# Reading a nanobody interface, one mutation at a time

Our target is a SnoaL-like domain-containing protein from Actinomycetes: MTSDFVQNEAPAEAIRSLIARIAHAADEADVVTYSQLYTEDAVWEMTGSRPQLNSGLAEIQAATRARRASGTSGPGTETRHLASCIDVTVDSPAEARAESSWQFYSDTTTAPRLTTIGRYHDRFRRVDGRWLLAHRTITIG

Our starting nanobody, numbered sequentially rather than by an antibody scheme, is: QLQLVESGGGLVQAGGSMRLSCAASRNIEYILMGWHRQAPGKQRELVAKIYTEITDYADSVKGRFTISRDNTKNTVYLQMNSLKVEDTAVYYCAAEGQFDFRPYWGQGTQVTVSS

Predicted structure:
């Protein structure tokens, strides 16, 4: 019997680290590097007053390229995603969920401004020994 | 820099139809796009928005207005049917802000509905 002390904590820590890595990549990574944090069949969606849905990695990449091109977020945009209040639930060796808060700042090198607060409702899957984001639902407020 | 140019406004009788166009200077497929309007003496209000195939409408226009897009022409449309005098306004195309609520606006096009 493997030690129960280590098994559940290791996946939860890996998922907390992945959430942080996704936030860094959203602001600082190229599209390929950012998209490698997702499963191939991942869903990225925003609900409520700003409905958006990107189903599958190709659509997530295309939407990320559009955000880079518009200056909304990414390298050189002076933006910052912060994730906090992260509540991870590990459902099995291969599946997990998290609820977290996110804050979005602009003008980070001049006059940093909090522009948006929201929530992430995330599902994760372990694929070939790595945890990846399988579904992100974003709400604002 | 994204540029938006509206066209298609004008004078129309109540009960009539009109289609507005918004030509964008770049691909808009994965950008949340919208139409807003501002009547004299009122605040600008959202009319409709579109992201890929997902649409949403203000209650006052549901069933009468349809937002659509042609990604090969980088153009968003607003089809307005069963027009009422209360639909009289300047209509603005917007590329909605993703996270910071600061949209890019077009110049606007006047729609006047006469009785």
């Amino acid at each position: 019997m493997t030690s129960d002390f280590v098994q559940n904590e290791a996946p939860a820590e890996a998922i907390r680290s992945l959430i942080a890595r996704i936030a860094h990549a959203a602001d600082e990574a190229d599209v390929v590097t950012y998209s490698q944090l997702y499963t191939e069949d991942a869903v990225w969606e925003m609900t409520g007053s700003r409905p958006q849905l990107n189903s599958g990695l190709a659509e997530i990449q295309a939407a990320t390229r559009a955000r880079r091109a518009s200056g909304t977020s990414g390298p050189g945009t002076e933006t910052r995603h912060l994730a906090s209040c992260i509540d991870v639930t590990v459902d099995s060796p291969a599946e997990a969920r998290a609820e977290s808060s996110w804050q979005f700042y602009s003008d980070t090198t001049t006059a940093p401004r909090l522009t948006t607060i929201g929530r992430y409702h995330d599902r994760f899957r372990r694929v070939d020994g790595r945890w990846l984001l399988a579904h992100r639902t974003i709400t604002i407020g | 820099q994204l540029q938006l140019v509206e066209s298609g406004g004008g004078l129309v009788q109540a009960g009539g139809s009109m289609r507005l166009s918004c030509a964008a200077s770049r691909n808009i497929e994965y950008i949340l796009m919208g139409w807003h309007r501002q009547a004299p003496g009122k605040q600008r209000e959202l009319v409709a928005k579109i992201y890929t195939e997902i649409t949403d409408y203000a209650d006052s226009v549901k069933g009468r207005f349809t937002i659509s897009r042609d990604n090969t022409k980088n153009t968003v449309y607003l089809q307005m049917n069963s027009l009422k005098v209360e639909d009289t306004a300047v209509y603005y195309c917007a590329a909605e802000g993703q996270f910071d609520f600061r949209p890019y606006w077009g110049q606007g096009t006047q729609v006047t509905v006469s009785s």

Every structure and every effect we discuss comes from a computer prediction, not a measurement.

## Trial 1: Q98W

We begin in the binder's CDR3 with Q98W, which is predicted to bind far worse than its parent, the starting design. The glutamine hydrogen-bonds to target Q52 and rests against target R67, while its backbone bonds to target R50. With tryptophan, the model cannot place the nanobody reliably. The rigid ring may be too bulky here, and we keep Q98.

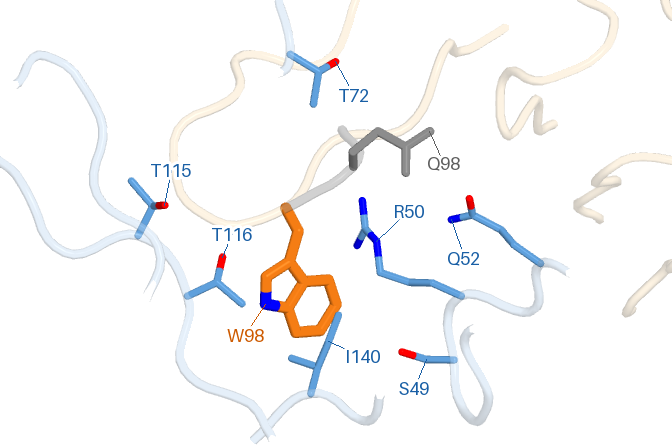
Q98W is overlaid on the parent's pose, with the old side chain gray, the new one orange, and target residues including R50, Q52 and T72 blue. Here and below, any dashes link polar atoms that lie close in one sampled model; the discussion ignores those that don't recur across predictions.

## Trial 2: Y51M

In CDR2, Y51M sharply decreases predicted affinity. The parent's tyrosine lies against target Q52 and N54 and hydrogen-bonds to N54, whereas the mutant has no dependable docking position. Methionine offers neither a flat ring nor a hydroxyl, and either loss could matter on this polar patch. The tyrosine stays.

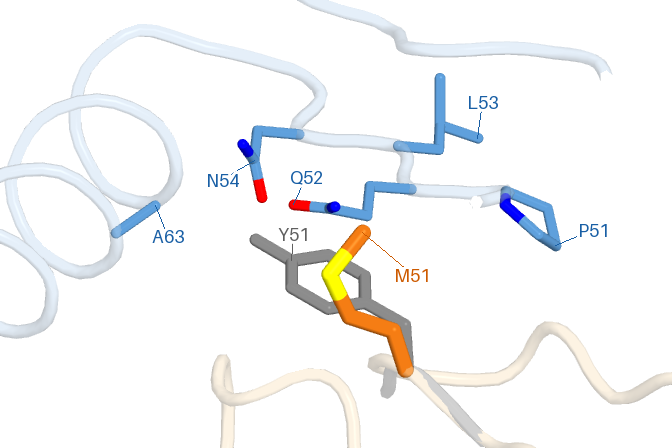
Y51M is superimposed on the parent's pose near target Q52, L53 and N54.

## Trial 3: R26Q

Now take R26Q, in CDR1: it is predicted to bind better. Arginine hydrogen-bonds to the backbone of target A69. Glutamine bonds to the backbone of target S70 instead and nestles against both residues, so the shorter, neutral side chain may fit this helix more snugly.

Notice that CDR3 changes too. Binder E96 and D100 gain salt bridges to target R50 and R113, respectively, and binder F99 reaches target I138, although binder Q98 loses its bond to target Q52. The benefit may therefore be partly indirect. This variant becomes the parent.

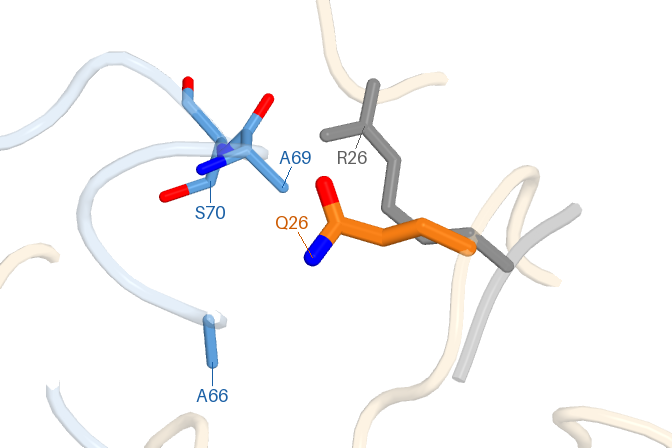
R26Q appears beside target A66, A69 and S70.

## Trial 4: D100Y

Back in CDR3, D100Y is predicted to destabilize the complex severely. The aspartate makes that salt bridge to target R113 and touches target T115. Tyrosine removes the charge and adds bulk, and no convincing complex emerges. Losing the charge pair is a plausible cause, and we retain D100.

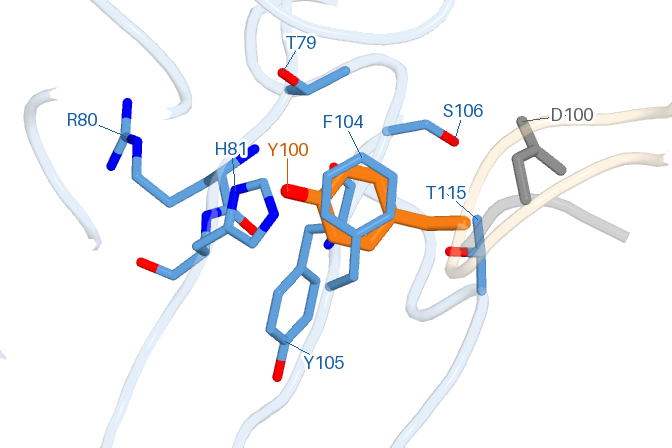
D100Y is laid onto the parent's pose among target H81, F104, S106 and T115.

## Trial 5: Y51L

With Y51L in CDR2, the nanobody is much less likely to bind, by the model. Leucine is hydrophobic, but it cannot reproduce tyrosine's hydrogen bond to target N54 or offer a flat face to target Q52. The mutant's placement is too uncertain to read contacts from. As with methionine, hydrophobicity alone seems insufficient, and the parent stands.

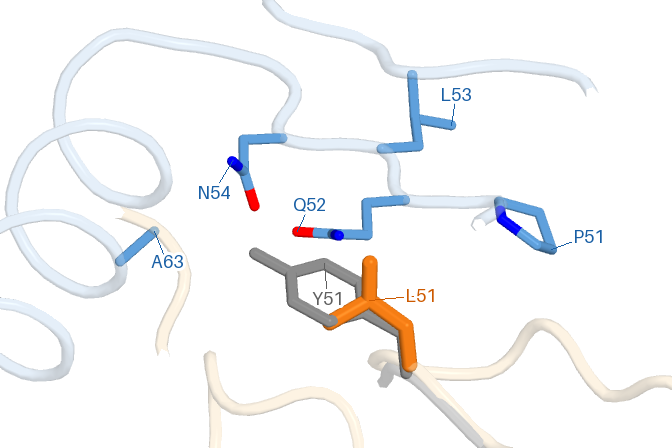
Y51L is shown in the parent's pose with target P51, Q52 and N54.

## Trial 6: F101T

The CDR3 mutation F101T is expected to hurt a great deal. Phenylalanine sits against target R50, T116 and I140; with threonine, the model settles on no trustworthy arrangement. A small, polar side chain probably cannot cover the surface that the ring spans. We keep F101.

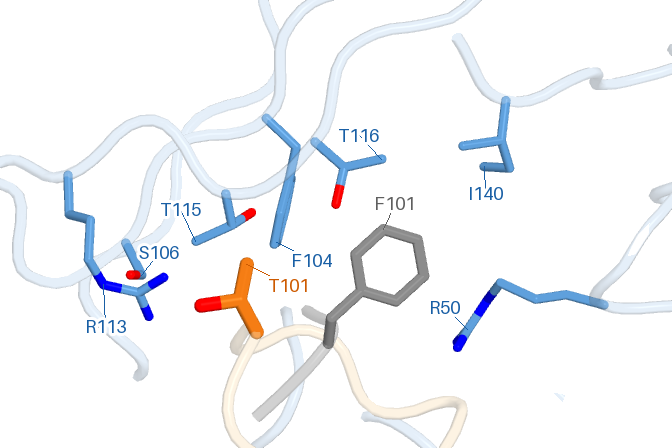
F101T is overlaid on the parent's pose near target R50, T116 and I140.

## Trial 7: G97K

For G97K, also in CDR3, predicted affinity increases greatly. Glycine contributes a hydrogen bond from its backbone to target R50. Lysine preserves that bond and also reaches target G71, touching it and hydrogen-bonding to its backbone. A long side chain with an amine tip seems well suited to an exposed carbonyl in this loop.

The whole nanobody also shifts. In CDR1, N27 now meets target A69 and S70, and E29 meets target A66. Meanwhile, binder Q26 gives up its contact with A69 and its bond to S70, and binder Y30 leaves target E59. The gain may reflect this new seating as well as the lysine's own bond. We carry R26Q/G97K forward as the parent.

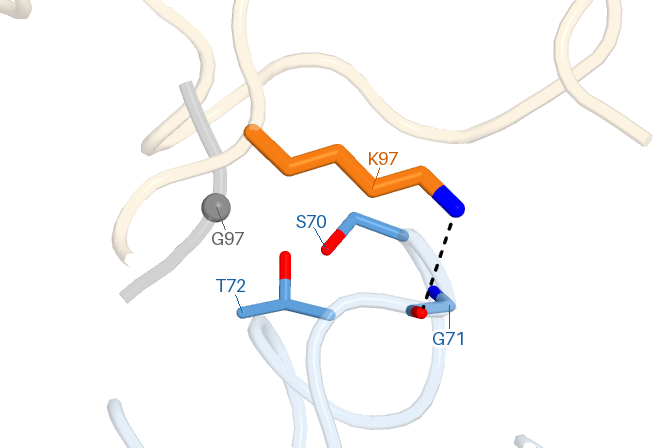
G97K is drawn with target S70, G71 and T72.

## Trial 8: D100S

D100S, in the same loop, is predicted to bind much worse. Serine keeps the bond that the binder's backbone now makes here to target R50, but loses the salt bridge to target R113 and the contact with T115. Elsewhere, binder Y51 loses its hydrogen bonds to the target backbone, and new contacts from binder K97 and F101 do not compensate. Both a large and a small neutral replacement fare badly, which suggests that the charge matters. Aspartate stays.

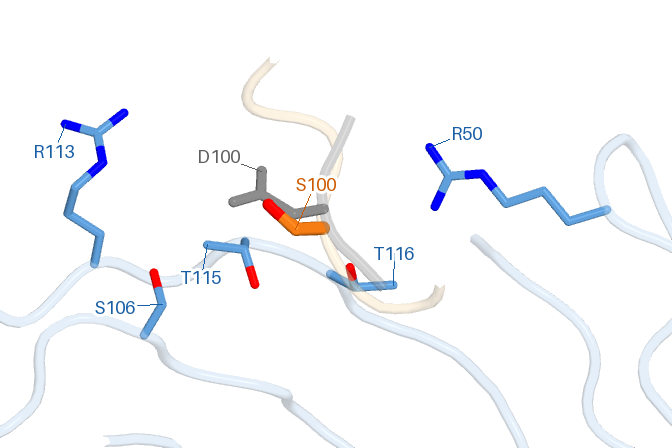
D100S appears with target R50, R113 and T115.

## Trial 9: I31L

Moving to CDR1, I31L leaves predicted affinity about the same. Either side chain touches target S70. These residues are isomers, and the contact apparently tolerates moving the branch point. With no clear gain, we stay with I31.

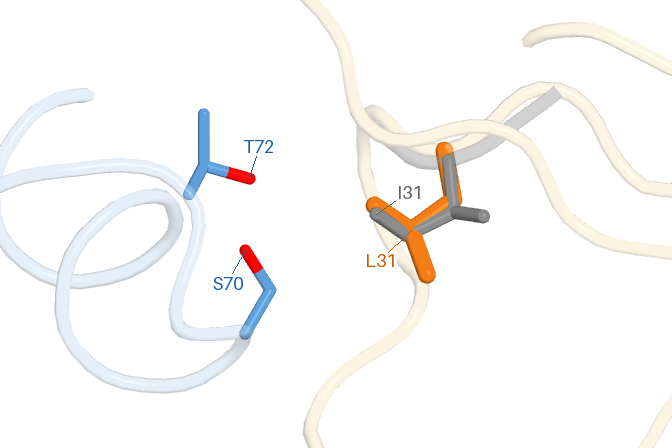
I31L is shown next to target S70 and T72.

## Trial 10: T52N

T52N, in CDR2, is predicted to destabilize the complex greatly. The threonine has no consistent contact with the target, yet the asparagine variant cannot be docked with any certainty. The contacts do not explain this result. An effect on the loop's shape next to binder Y51 is possible, but that is conjecture. We keep T52.

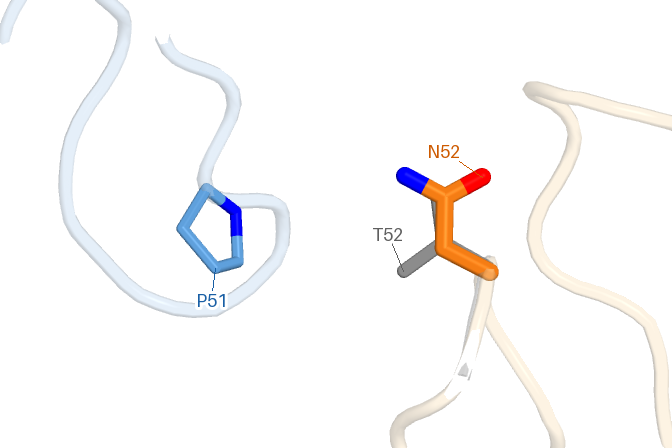
T52N is superimposed on the parent's pose near target P51.

## Trial 11: Y51N

Next door, Y51N makes binding far less likely, by the model. In the current parent, tyrosine lies along target R50 and P51 and hydrogen-bonds to their backbone. Asparagine makes no lasting contact, presumably because it is too short to get there, polar though it is. Binder E96 gains close contact with target R50, and binder Q98 bonds to target R67, but these do not make up the loss. The parent is unchanged.

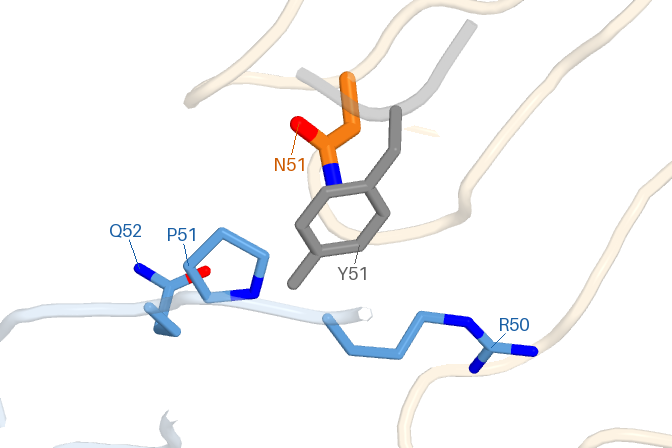
Y51N is drawn beside target R50, P51 and Q52.

## Trial 12: Y30F

In CDR1, Y30F is expected to make little difference. Both rings rest against target Q52, A63 and A66, so the hydroxyl appears dispensable. That makes chemical sense for a patch formed partly by alanine methyl groups. We leave Y30 in place.

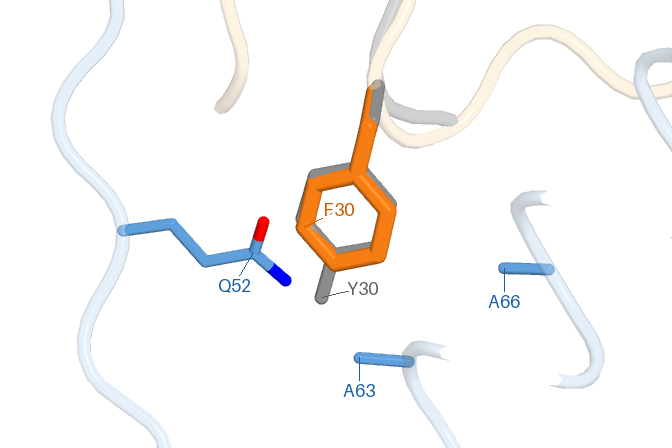
Y30F appears with target Q52, A63 and A66.

## Trial 13: K97N

With K97N in CDR3, predicted affinity decreases steeply. Asparagine retains the bond from its backbone to target R50, but touches target T72 instead of bonding to G71. CDR1 also slips back toward its earlier contacts: binder Q26 and Y30 regain theirs, while N27 and E29 lose their hold on the target helix. This supports the idea that lysine's reach favors the shifted seating, and K97 stays.

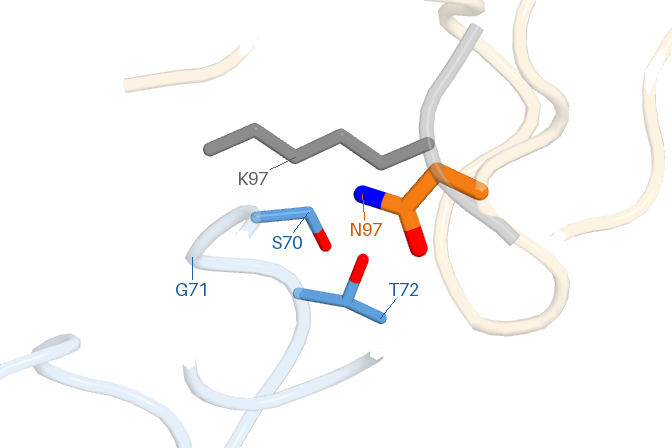
K97N is shown alongside target S70, G71 and T72.

## Trial 14: F99L

F99L, in the middle of CDR3, is expected to hurt badly. Phenylalanine occupies a pocket lined by target W44, M46, R67, T72, W102 and F104. Of these, leucine touches only M46 and F104, although its backbone still bonds to target T115 and T116. The loop thus seems to stay in place while the aromatic-rich pocket goes underfilled. We retain F99.

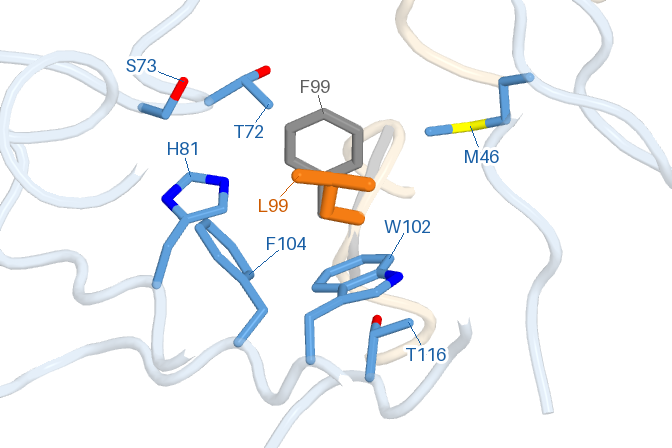
F99L is drawn among target M46, T72, W102 and F104.

## Trial 15: Y51V

Y51V, in CDR2, is predicted to bind far worse. The short, branched valine loses tyrosine's contacts and hydrogen bonds with target R50 and P51, and a new bond from binder Q98 to target R67 does not offset that. Like methionine, leucine and asparagine, it lacks the combination of a ring and a far-reaching polar tip, which may be what this position needs. We keep the parent.

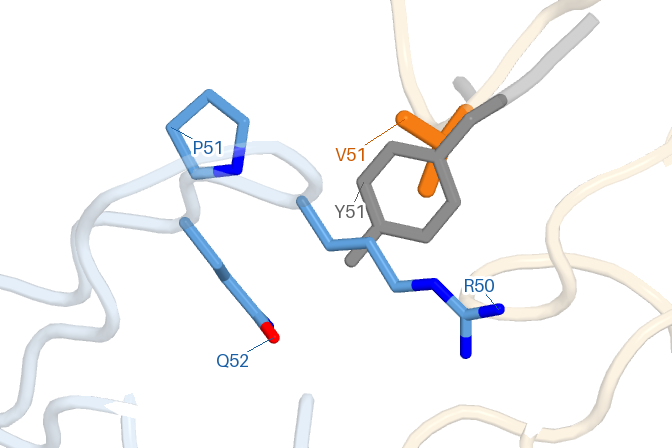
Y51V appears near target R50, P51 and Q52.

## What this target wants from a binder

Our best design overall is R26Q/G97K, predicted to bind far better than the start, with moderate confidence in its modelled interface. Its sequence is: QLQLVESGGGLVQAGGSMRLSCAASQNIEYILMGWHRQAPGKQRELVAKIYTEITDYADSVKGRFTISRDNTKNTVYLQMNSLKVEDTAVYYCAAEKQFDFRPYWGQGTQVTVSS

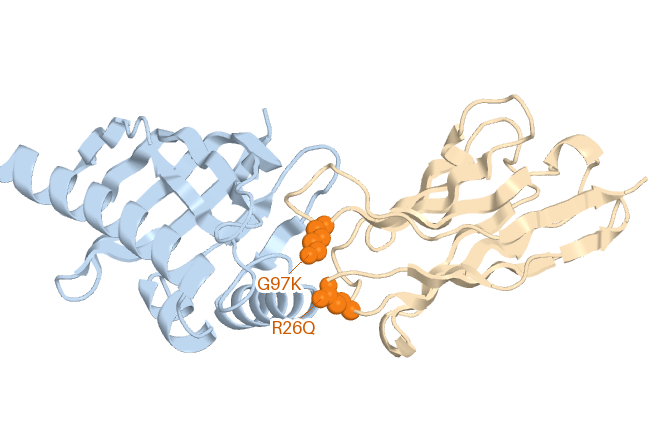
The whole final complex shows the target in pale blue and the binder in pale orange, with the mutated side chains of R26Q/G97K as orange spheres.

So what should you take away? The predictions favor an interface built around the binder's CDR3. They prefer a large aromatic side chain at 99 for the pocket around target W102 and F104, and another at 101 against target R50 and I140. Acidic residues face the target's arginines: binder D100 pairs with R113, and binder E96, which we have not varied, with R50. Position 97 does best with lysine, a donor long enough to reach target G71, and position 98 prefers glutamine to tryptophan.

In CDR2, the predictions favor tyrosine at 51 over every alternative tried, and threonine over asparagine at 52. In CDR1, they prefer glutamine to arginine at 26, while tolerating conservative swaps at 30 and 31.

By these predictions, you should avoid shrinking the aromatic residues at binder positions 51, 99 and 101, neutralizing D100, shortening K97 or crowding position 98. And as T52 reminds us, a binder residue with no steady contact is not necessarily free to change.